The target is a putative PhzA/B-like protein from Actinomycetes: MPTRSAVDVFRQALPALQTGEVQSWLDLCTEDVVFEFPFARPEQPHRVEGRPALAEYLTAVTSRVRLDGLDALETHQTVNPDVAVIEATATGTVAATGEPYRMSYVVVLTLRDGLIARYRDYWNPLHTSDRKAAA

The starting design is a 65-residue minibinder: MKWEKELIFKKPKKPGYKKVIVILREREKGVVVNFQFYNKYGPGEQMIKFVPKKELLEVLKEYVR

A model of the two together, with the target as the first chain:
């Protein structure tokens, strides 16, 4: 039985993101994978298309933030085995400053042929409120 | 050896935007293209995609006039 649920694939990929092992995550993605960030701030990526662009994006992110762990993780397998919803709160450290990092997000994950084809990450821009406000 | 170029277009095809700044970064099998759109209030959406070199012109035409 070759069928793996989207939750199963997500759980397989999760350690790679926590440790910065970008290639392991990419190996679970389709060549034309799309990551989306609907709540990203204007100067941040809202959409990253294709495995090579995703590789560059993930490498940059994992170099800026070291994840220490998850305060919360809830996985919701939908009736479609290729679609899951993930709710999580991650903690870590901003590499450049040593300051605490904390982010809550909701992800809608979609598989195609057992690989991640779309990863829509609704991260919470309010958790980056330490960015200086204009003027 | 890898080149990077910045292009500025004043006529993006995406509705609601007045400008798009496009950053091109050469990679082994193509180009990583970053599209940063601007509306009248400032920066808006940003899209990053990988484009084979031979398709670069056609991809740019999808987003700019």
């Amino acid at each position: 039985m070759p069928t793996r649920s989207a939750v199963d694939v997500f759980r397989q990929a999760l350690p790679a993101l926590q440790t910065g092992e970008v290639q392991s995550w990419l190996d679970l993605c389709t060549e034309d994978v799309v990551f989306e960030f609907p709540f990203a701030r204007p100067e941040q990526p809202h959409r990253v298309e294709g495995r090579p662009a995703l590789a560059e994006y993930l490498t940059a992110v994992t170099s800026r933030v070291r994840l220490d762990g998850l305060d919360a993780l809830e996985t919701h397998q939908t009736v479609n085995p290729d679609v899951a919803v993930i709710e999580a709160t991650a903690t870590g450290t901003v590499a450049a400053t040593g300051e605490p990092y904390r982010m809550s997000y909701v992800v809608v994950l979609t598989l195609r042929d057992g690989l991640i084809a779309r990863y829509r990450d609704y991260w919470n821009p309010l958790h980056t409120s330490d960015r200086k406000a204009a003027a | 050896m890898k080149w990077e170029k910045e292009l500025i277009f004043k006529k993006p095809k995406k509705p609601g935007y007045k400008k798009v700044i496009v950053i091109l970064r050469e990679r082994e099998k193509g180009v990583v293209v970053n599209f940063q759109f601007y509306n009248k209030y400032g920066p808006g959406e940003q899209m990053i995609k990988f484009v084979p070199k031979k398709e670069l012109l056609e991809v740019l035409k999808e987003y700019v006039r």

The site on the target runs from a loop (P42 to H46) through a strand (R47 to E49) into a helix carrying P52 and E56. The binder's fourth strand lies alongside that strand, joined by backbone hydrogen bonds. All structures and binding effects here are inferred by computation, not observed. Edits always name binder residues, and the starting design is the first running best.

Q: Binder Q46 hydrogen-bonds with the target's loop and R47 and rests on its Q44 and P45, while M47 lies against target R47. What is the predicted verdict on Q46E/M47E: tighter, looser or the same?

A: Looser, with no reliable pose. Glutamate cannot donate a side-chain hydrogen bond as glutamine does, and two new acids near target E43 and E49 may be repelled.

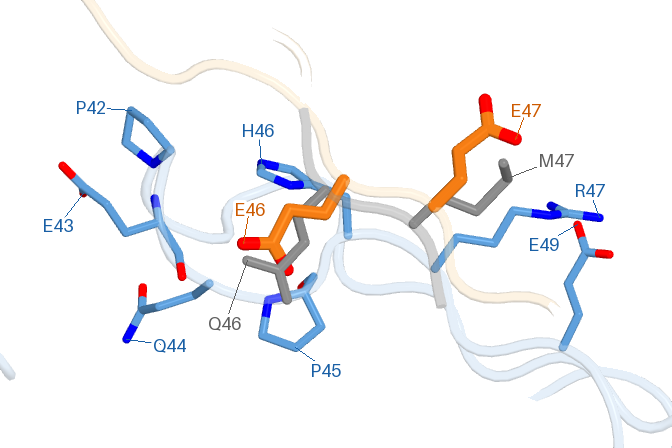
Q46E/M47E laid onto the earlier pose beside target P42 to R47 and E49, with old side chains gray, new ones orange and target residues blue. Dashes in these pictures mark polar contacts in a single prediction; the discussion ignores those that don't recur across predictions.

Q: Binder V32 grazes target E56, P43 rests on target P42 and E43, and E45 on target H46. Is it true that V32T/P43L/E45S would leave predicted binding unaffected?

A: No, it would drop, and the binder's placement becomes uncertain. Proline restricts the backbone, so losing it may slacken the loop, though the edits cannot be separated.

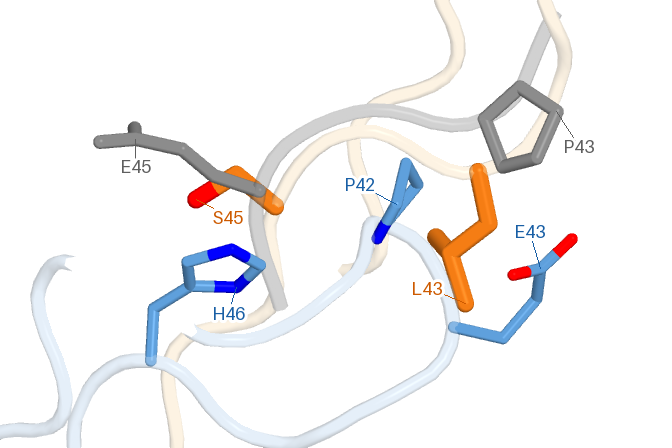
P43L and E45S laid onto the earlier pose, with target P42, E43 and H46.

Q: Binder R27 forms a salt bridge with target E56, which V32 brushes. Does R27E/V32A compromise predicted binding relative to the running best?

A: Yes, and no dependable pose emerges. A likely reason is that an acid now faces E56 in place of its positive partner.

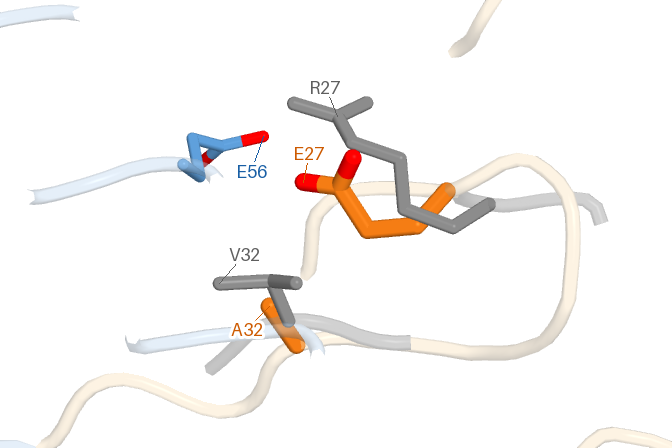
R27E/V32A laid onto the earlier pose, with target E56.

Q: Binder E45 leans on target H46, and K49 both packs against target E49 and pairs with its charge. Should we expect E45Y/K49E to bind tighter, looser or the same?

A: Looser, with the docking left in doubt. K49E probably turns attraction into repulsion, although the tyrosine may contribute.

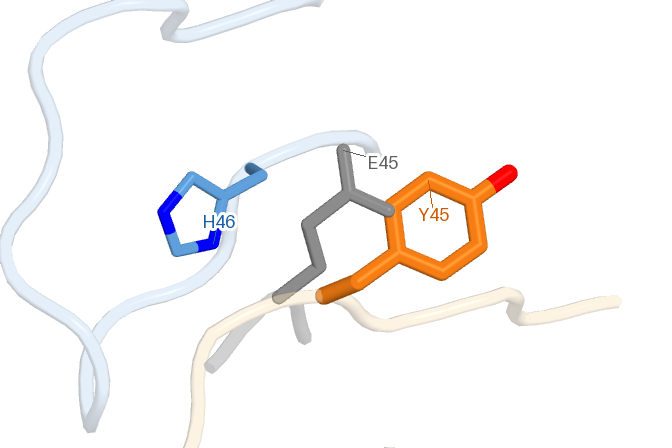
E45Y laid onto the earlier pose, with target H46.

Q: Binder I48 sits on target P45 and V48 and bonds to the backbone of its R47 and E49, while K49 supplies a salt bridge. Would I48F/K49R leave modelled binding unaffected?

A: No, it would fall, and the complex has no trustworthy arrangement. Arginine keeps the charge, so suspicion falls on phenylalanine, which may fit less well than strand-favoring isoleucine. That remains an inference.

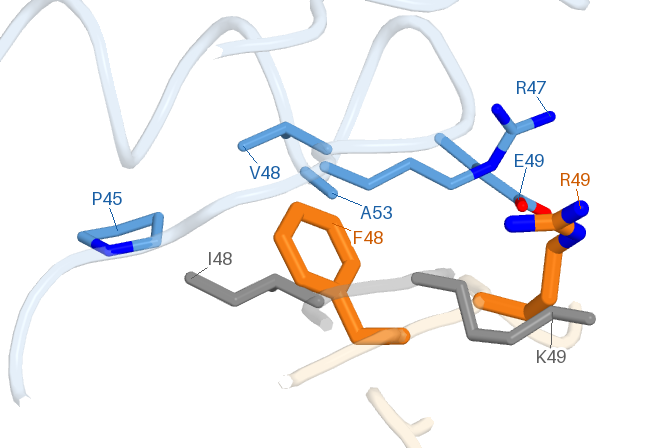
I48F/K49R laid onto the earlier pose, with target P45, R47, V48, E49 and A53.

Q: Binder E45 touches target H46, and Q46 lies along the target's E43 to R47. Does E45S/Q46Y compromise predicted binding?

A: It does, and the pose is unreliable. Serine offers less surface and tyrosine lacks glutamine's amide, but either edit could be responsible.

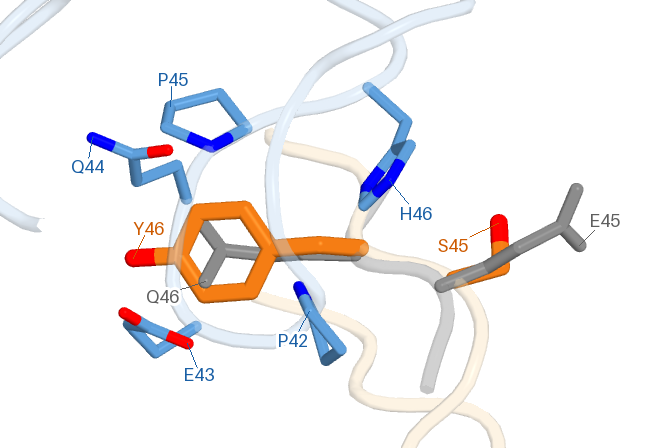
E45S/Q46Y with target P42 to H46.

Q: Binder R27 pairs with target E56, while F50 covers target P52 and bonds to the backbone of target E49. What is the computed verdict on R27L/F50Y: tighter, looser or the same?

A: Looser, without a settled pose. Leucine cannot make the salt bridge, a plausible cost, and tyrosine adds a hydroxyl near a nonpolar contact.

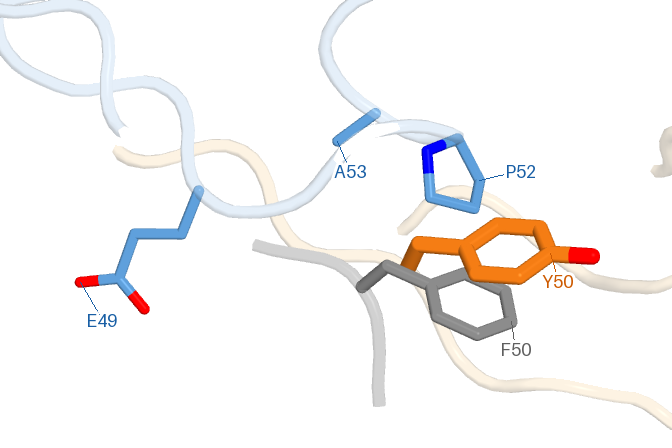
F50Y with target E49, P52 and A53.

Q: Binder I48 and F50 join the strand pairing and cover target P45, V48 and P52. Is it true that I48L/F50K would leave predicted binding unchanged?

A: No, it would drop, and the placement is doubtful. Leucine favors strands less than isoleucine does, and lysine may be a poor substitute for a ring lying on proline.

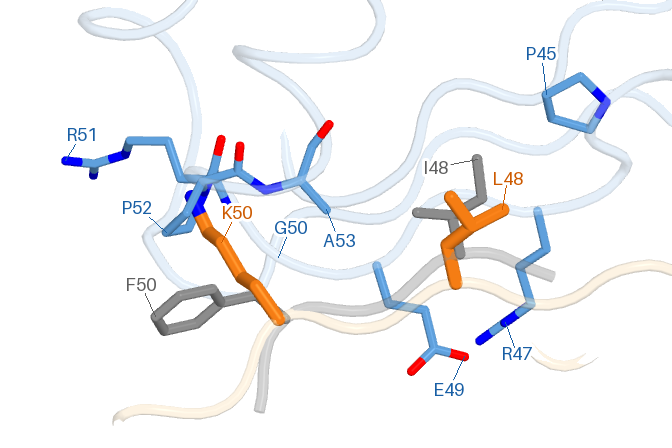
I48L/F50K laid onto the earlier pose, with target P45, R47 and E49 to A53.

Q: Binder I8, in the first strand, and Y41, in a loop, make no lasting contact with the target. Does I8T/Y41D compromise predicted binding?

A: No, it is an improvement and becomes the running best. Neither new residue holds a contact with the target, so the interface does not explain the gain.

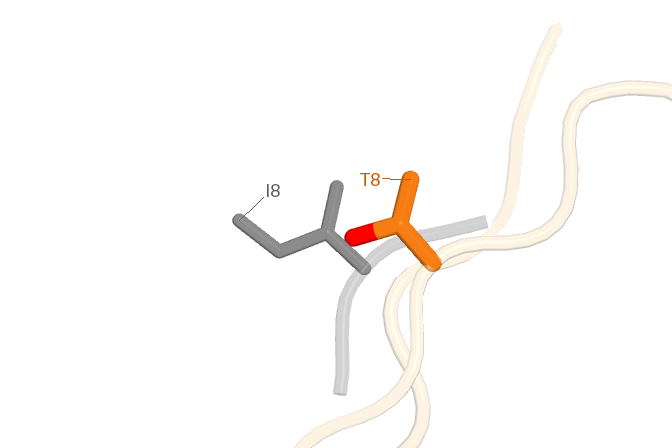
I8T, with no target residue near enough to draw.

Q: In the running best, Q36 rests on target E43, Q46 follows the target's E43 to R47, and L57 sits in the binder's helix without a steady contact. Is Q36R/Q46W/L57K predicted to bind tighter, looser or the same?

A: Much tighter, and it is carried forward. W46 lies across target E43, Q44 and P45 and keeps its hydrogen bonds to H46, though not those to E43 and R47. R36 only grazes E43, and K57 stays clear. The broad indole may cover the loop well, but no edit can take sole credit, and the earlier tyrosine candidate warns that a ring here is no guarantee.

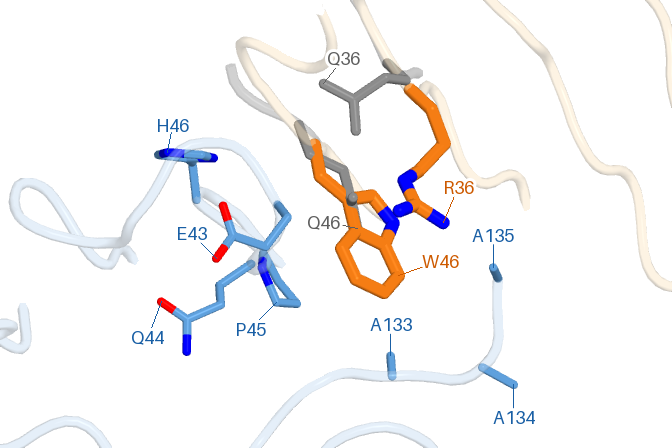
Q36R and Q46W with target E43 to H46 and A133 to A135.

Q: Binder G44 skims target P42 and H46, and E45 rests on that histidine. Would G44L/E45H leave predicted binding unaffected?

A: No, it would drop. L44 and H45 make much the same contacts, and W46 even regains a backbone bond to target R47. The contacts do not account for the loss; perhaps the loop needs glycine's freedom to turn.

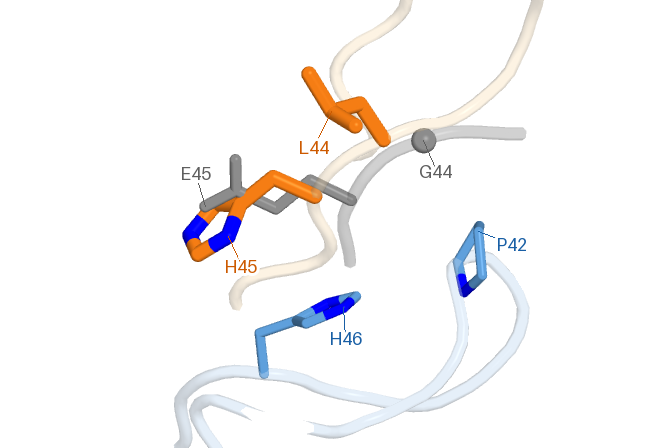
G44L/E45H with target P42 and H46.

Q: Binder E45, M47 and K49 meet target H46, R47 and E49 respectively, the last through a salt bridge. Does E45D/M47E/K49L compromise modelled binding?

A: Yes, severely. E47 scarcely reaches target R47, L49 only brushes target E49 and A53, and W46 loses a hydrogen bond to target H46. There are gains: D45 hydrogen-bonds to target P42 and H46, binder R25 pairs with target E56, and V32 settles on target P52. The lost packing and salt bridge along the strand probably outweigh them.

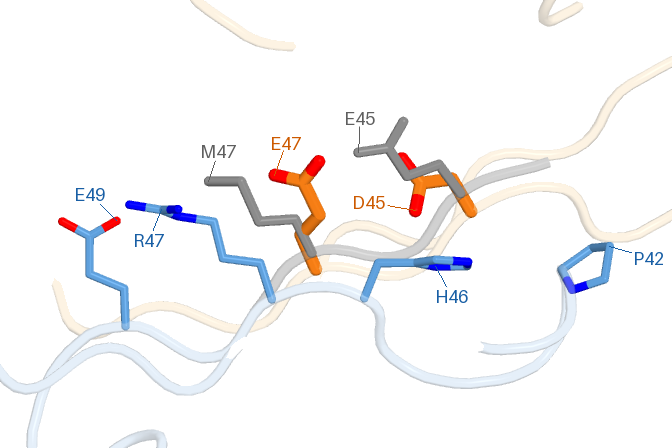
E45D and M47E with target P42, H46, R47 and E49.

Q: Binder I21 and V22, in the second strand, have no persistent target contact. What is the predicted verdict on I21T/V22I: tighter, looser or the same?

A: About the same, so the running best stays. Both positions remain off the interface, and both replacements are beta-branched residues that suit a strand.

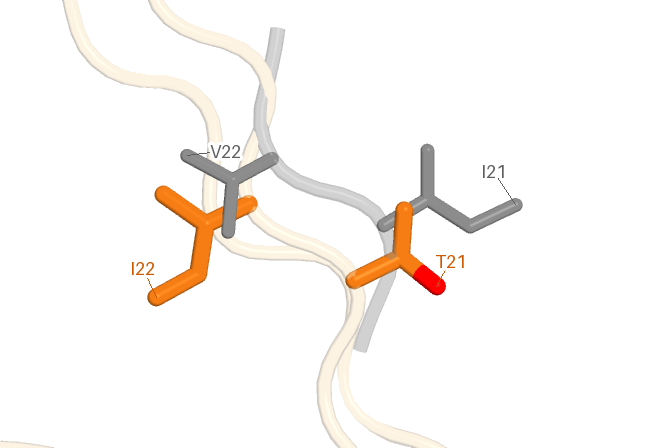
I21T/V22I, with no target residue close enough to show.

Q: Binder P43 rests on target P42, E45 on target H46, and W46 spans target E43 to H46. Is it true that P43L/E45R/W46D would leave computed binding unaffected?

A: No, it would fall sharply, with no credible pose. Proline's rigidity and tryptophan's surface go together, and a new acid near target E43 may add repulsion.

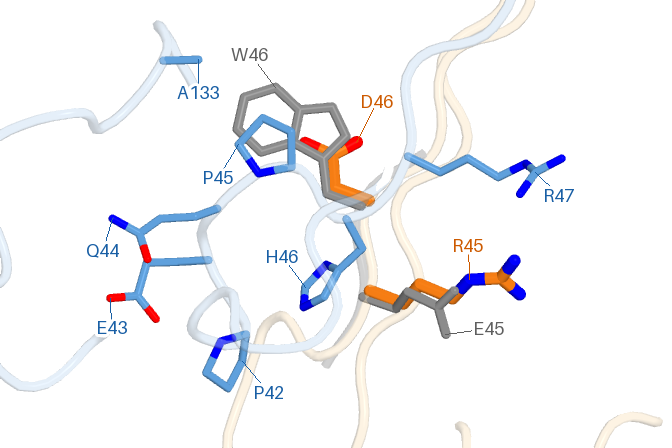
E45R and W46D laid onto the earlier pose, with target P42 to R47 and A133.

Q: Binder N34, in the third strand, has no steady target contact, and E45 leans on target H46. Does N34F/E45D compromise predicted binding?

A: No, it improves it and becomes the running best. F34 just reaches target E56, and D45 skims target P42 and H46. Elsewhere, binder R25 gains a salt bridge to E56 and V32 packs on target P52 and E56, while W46 gives up its packing on target Q44 and P45 and a hydrogen bond to H46. The binder may be settling toward the helix. Similar R25 and V32 contacts appeared in the earlier candidate containing E45D, but neither candidate isolates that edit.

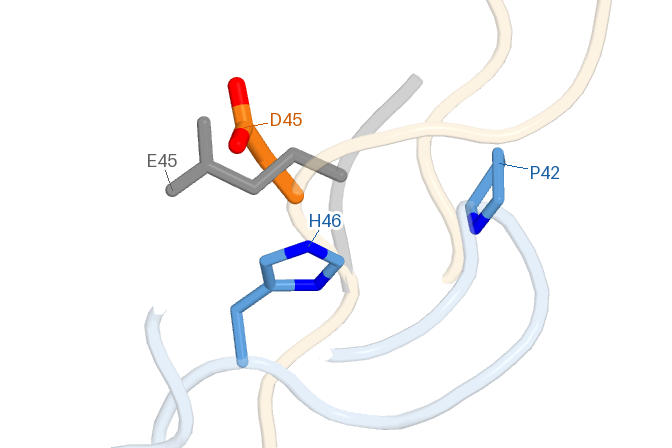
E45D with target P42 and H46.

Q: Binder P43 lies against target P42 and E43, and G44 now forms a backbone hydrogen bond with that P42. Is P43N/G44D expected to bind tighter, looser or the same?

A: Much looser, and no pose can be trusted. The proline-glycine pair probably shapes the turn, and aspartate brings another negative charge near target E43.

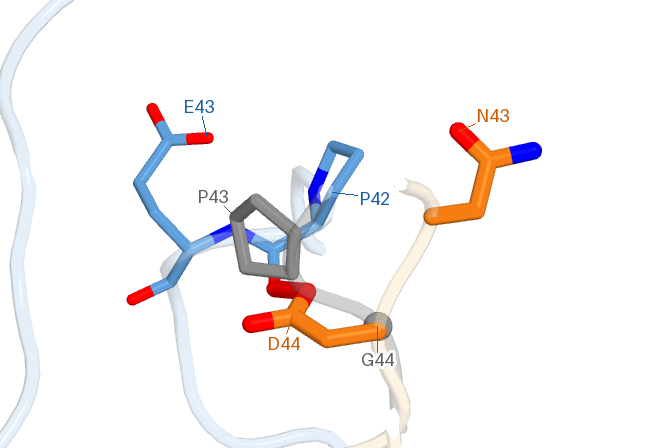
P43N/G44D with target P42 and E43.

Q: Binder W46 rests on target E43 and bonds to the backbone of target H46. I48, within the strand pairing, now contacts target P45, V48, A53 and Y57. Would W46S/I48D leave predicted binding unaffected?

A: No, it would drop steeply, leaving the pose uncertain. Serine removes the large ring, and aspartate, a poor strand former, would likely bury a charge in a nonpolar patch.

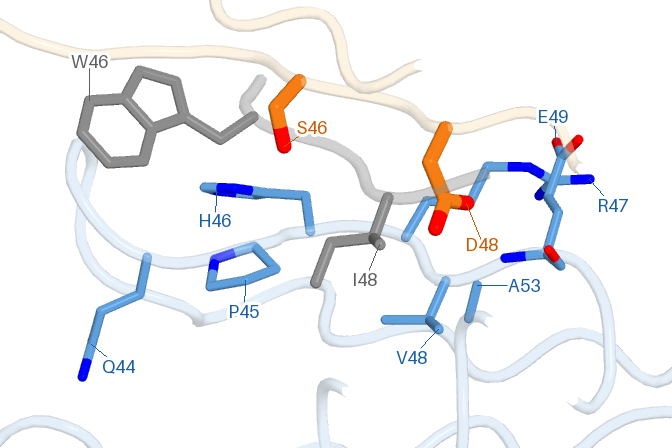
W46S/I48D laid onto the earlier pose, with target Q44 to E49 and A53.

The best design overall carries I8T/N34F/Q36R/Y41D/E45D/Q46W/L57K. It is predicted to bind far better than the start, with a confidently modelled interface.

Its sequence is: MKWEKELTFKKPKKPGYKKVIVILREREKGVVVFFRFYNKDGPGDWMIKFVPKKELKEVLKEYVR

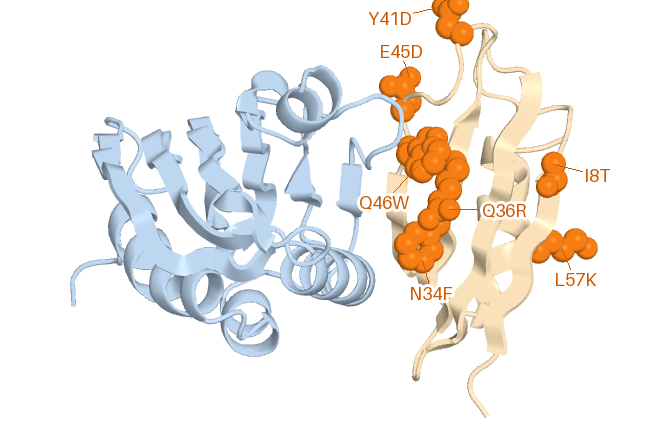
The whole final complex, with the target pale blue, the binder pale orange and side chains that differ from the start as orange spheres.

What does this target want from a binder? The predictions favor a strand paired with target R47 to E49. Along it, they favor binder M47 against target R47, a branched hydrophobic I48 in the patch formed by target P45, V48, A53 and Y57, a positive K49 opposite target E49, and an aromatic F50 on target P52. At the target's loop, they favor the binder's P43-G44 turn and a broad W46, with a short acid accepted at position 45. At the target's helix, they favor binder R25 and R27 facing E56, with V32 packed alongside.

They disfavor acids at binder positions 27 and 46 to 49, removing the salt bridges, and replacing the turn's proline or glycine. Because every candidate combines edits, each single-position preference remains an inference.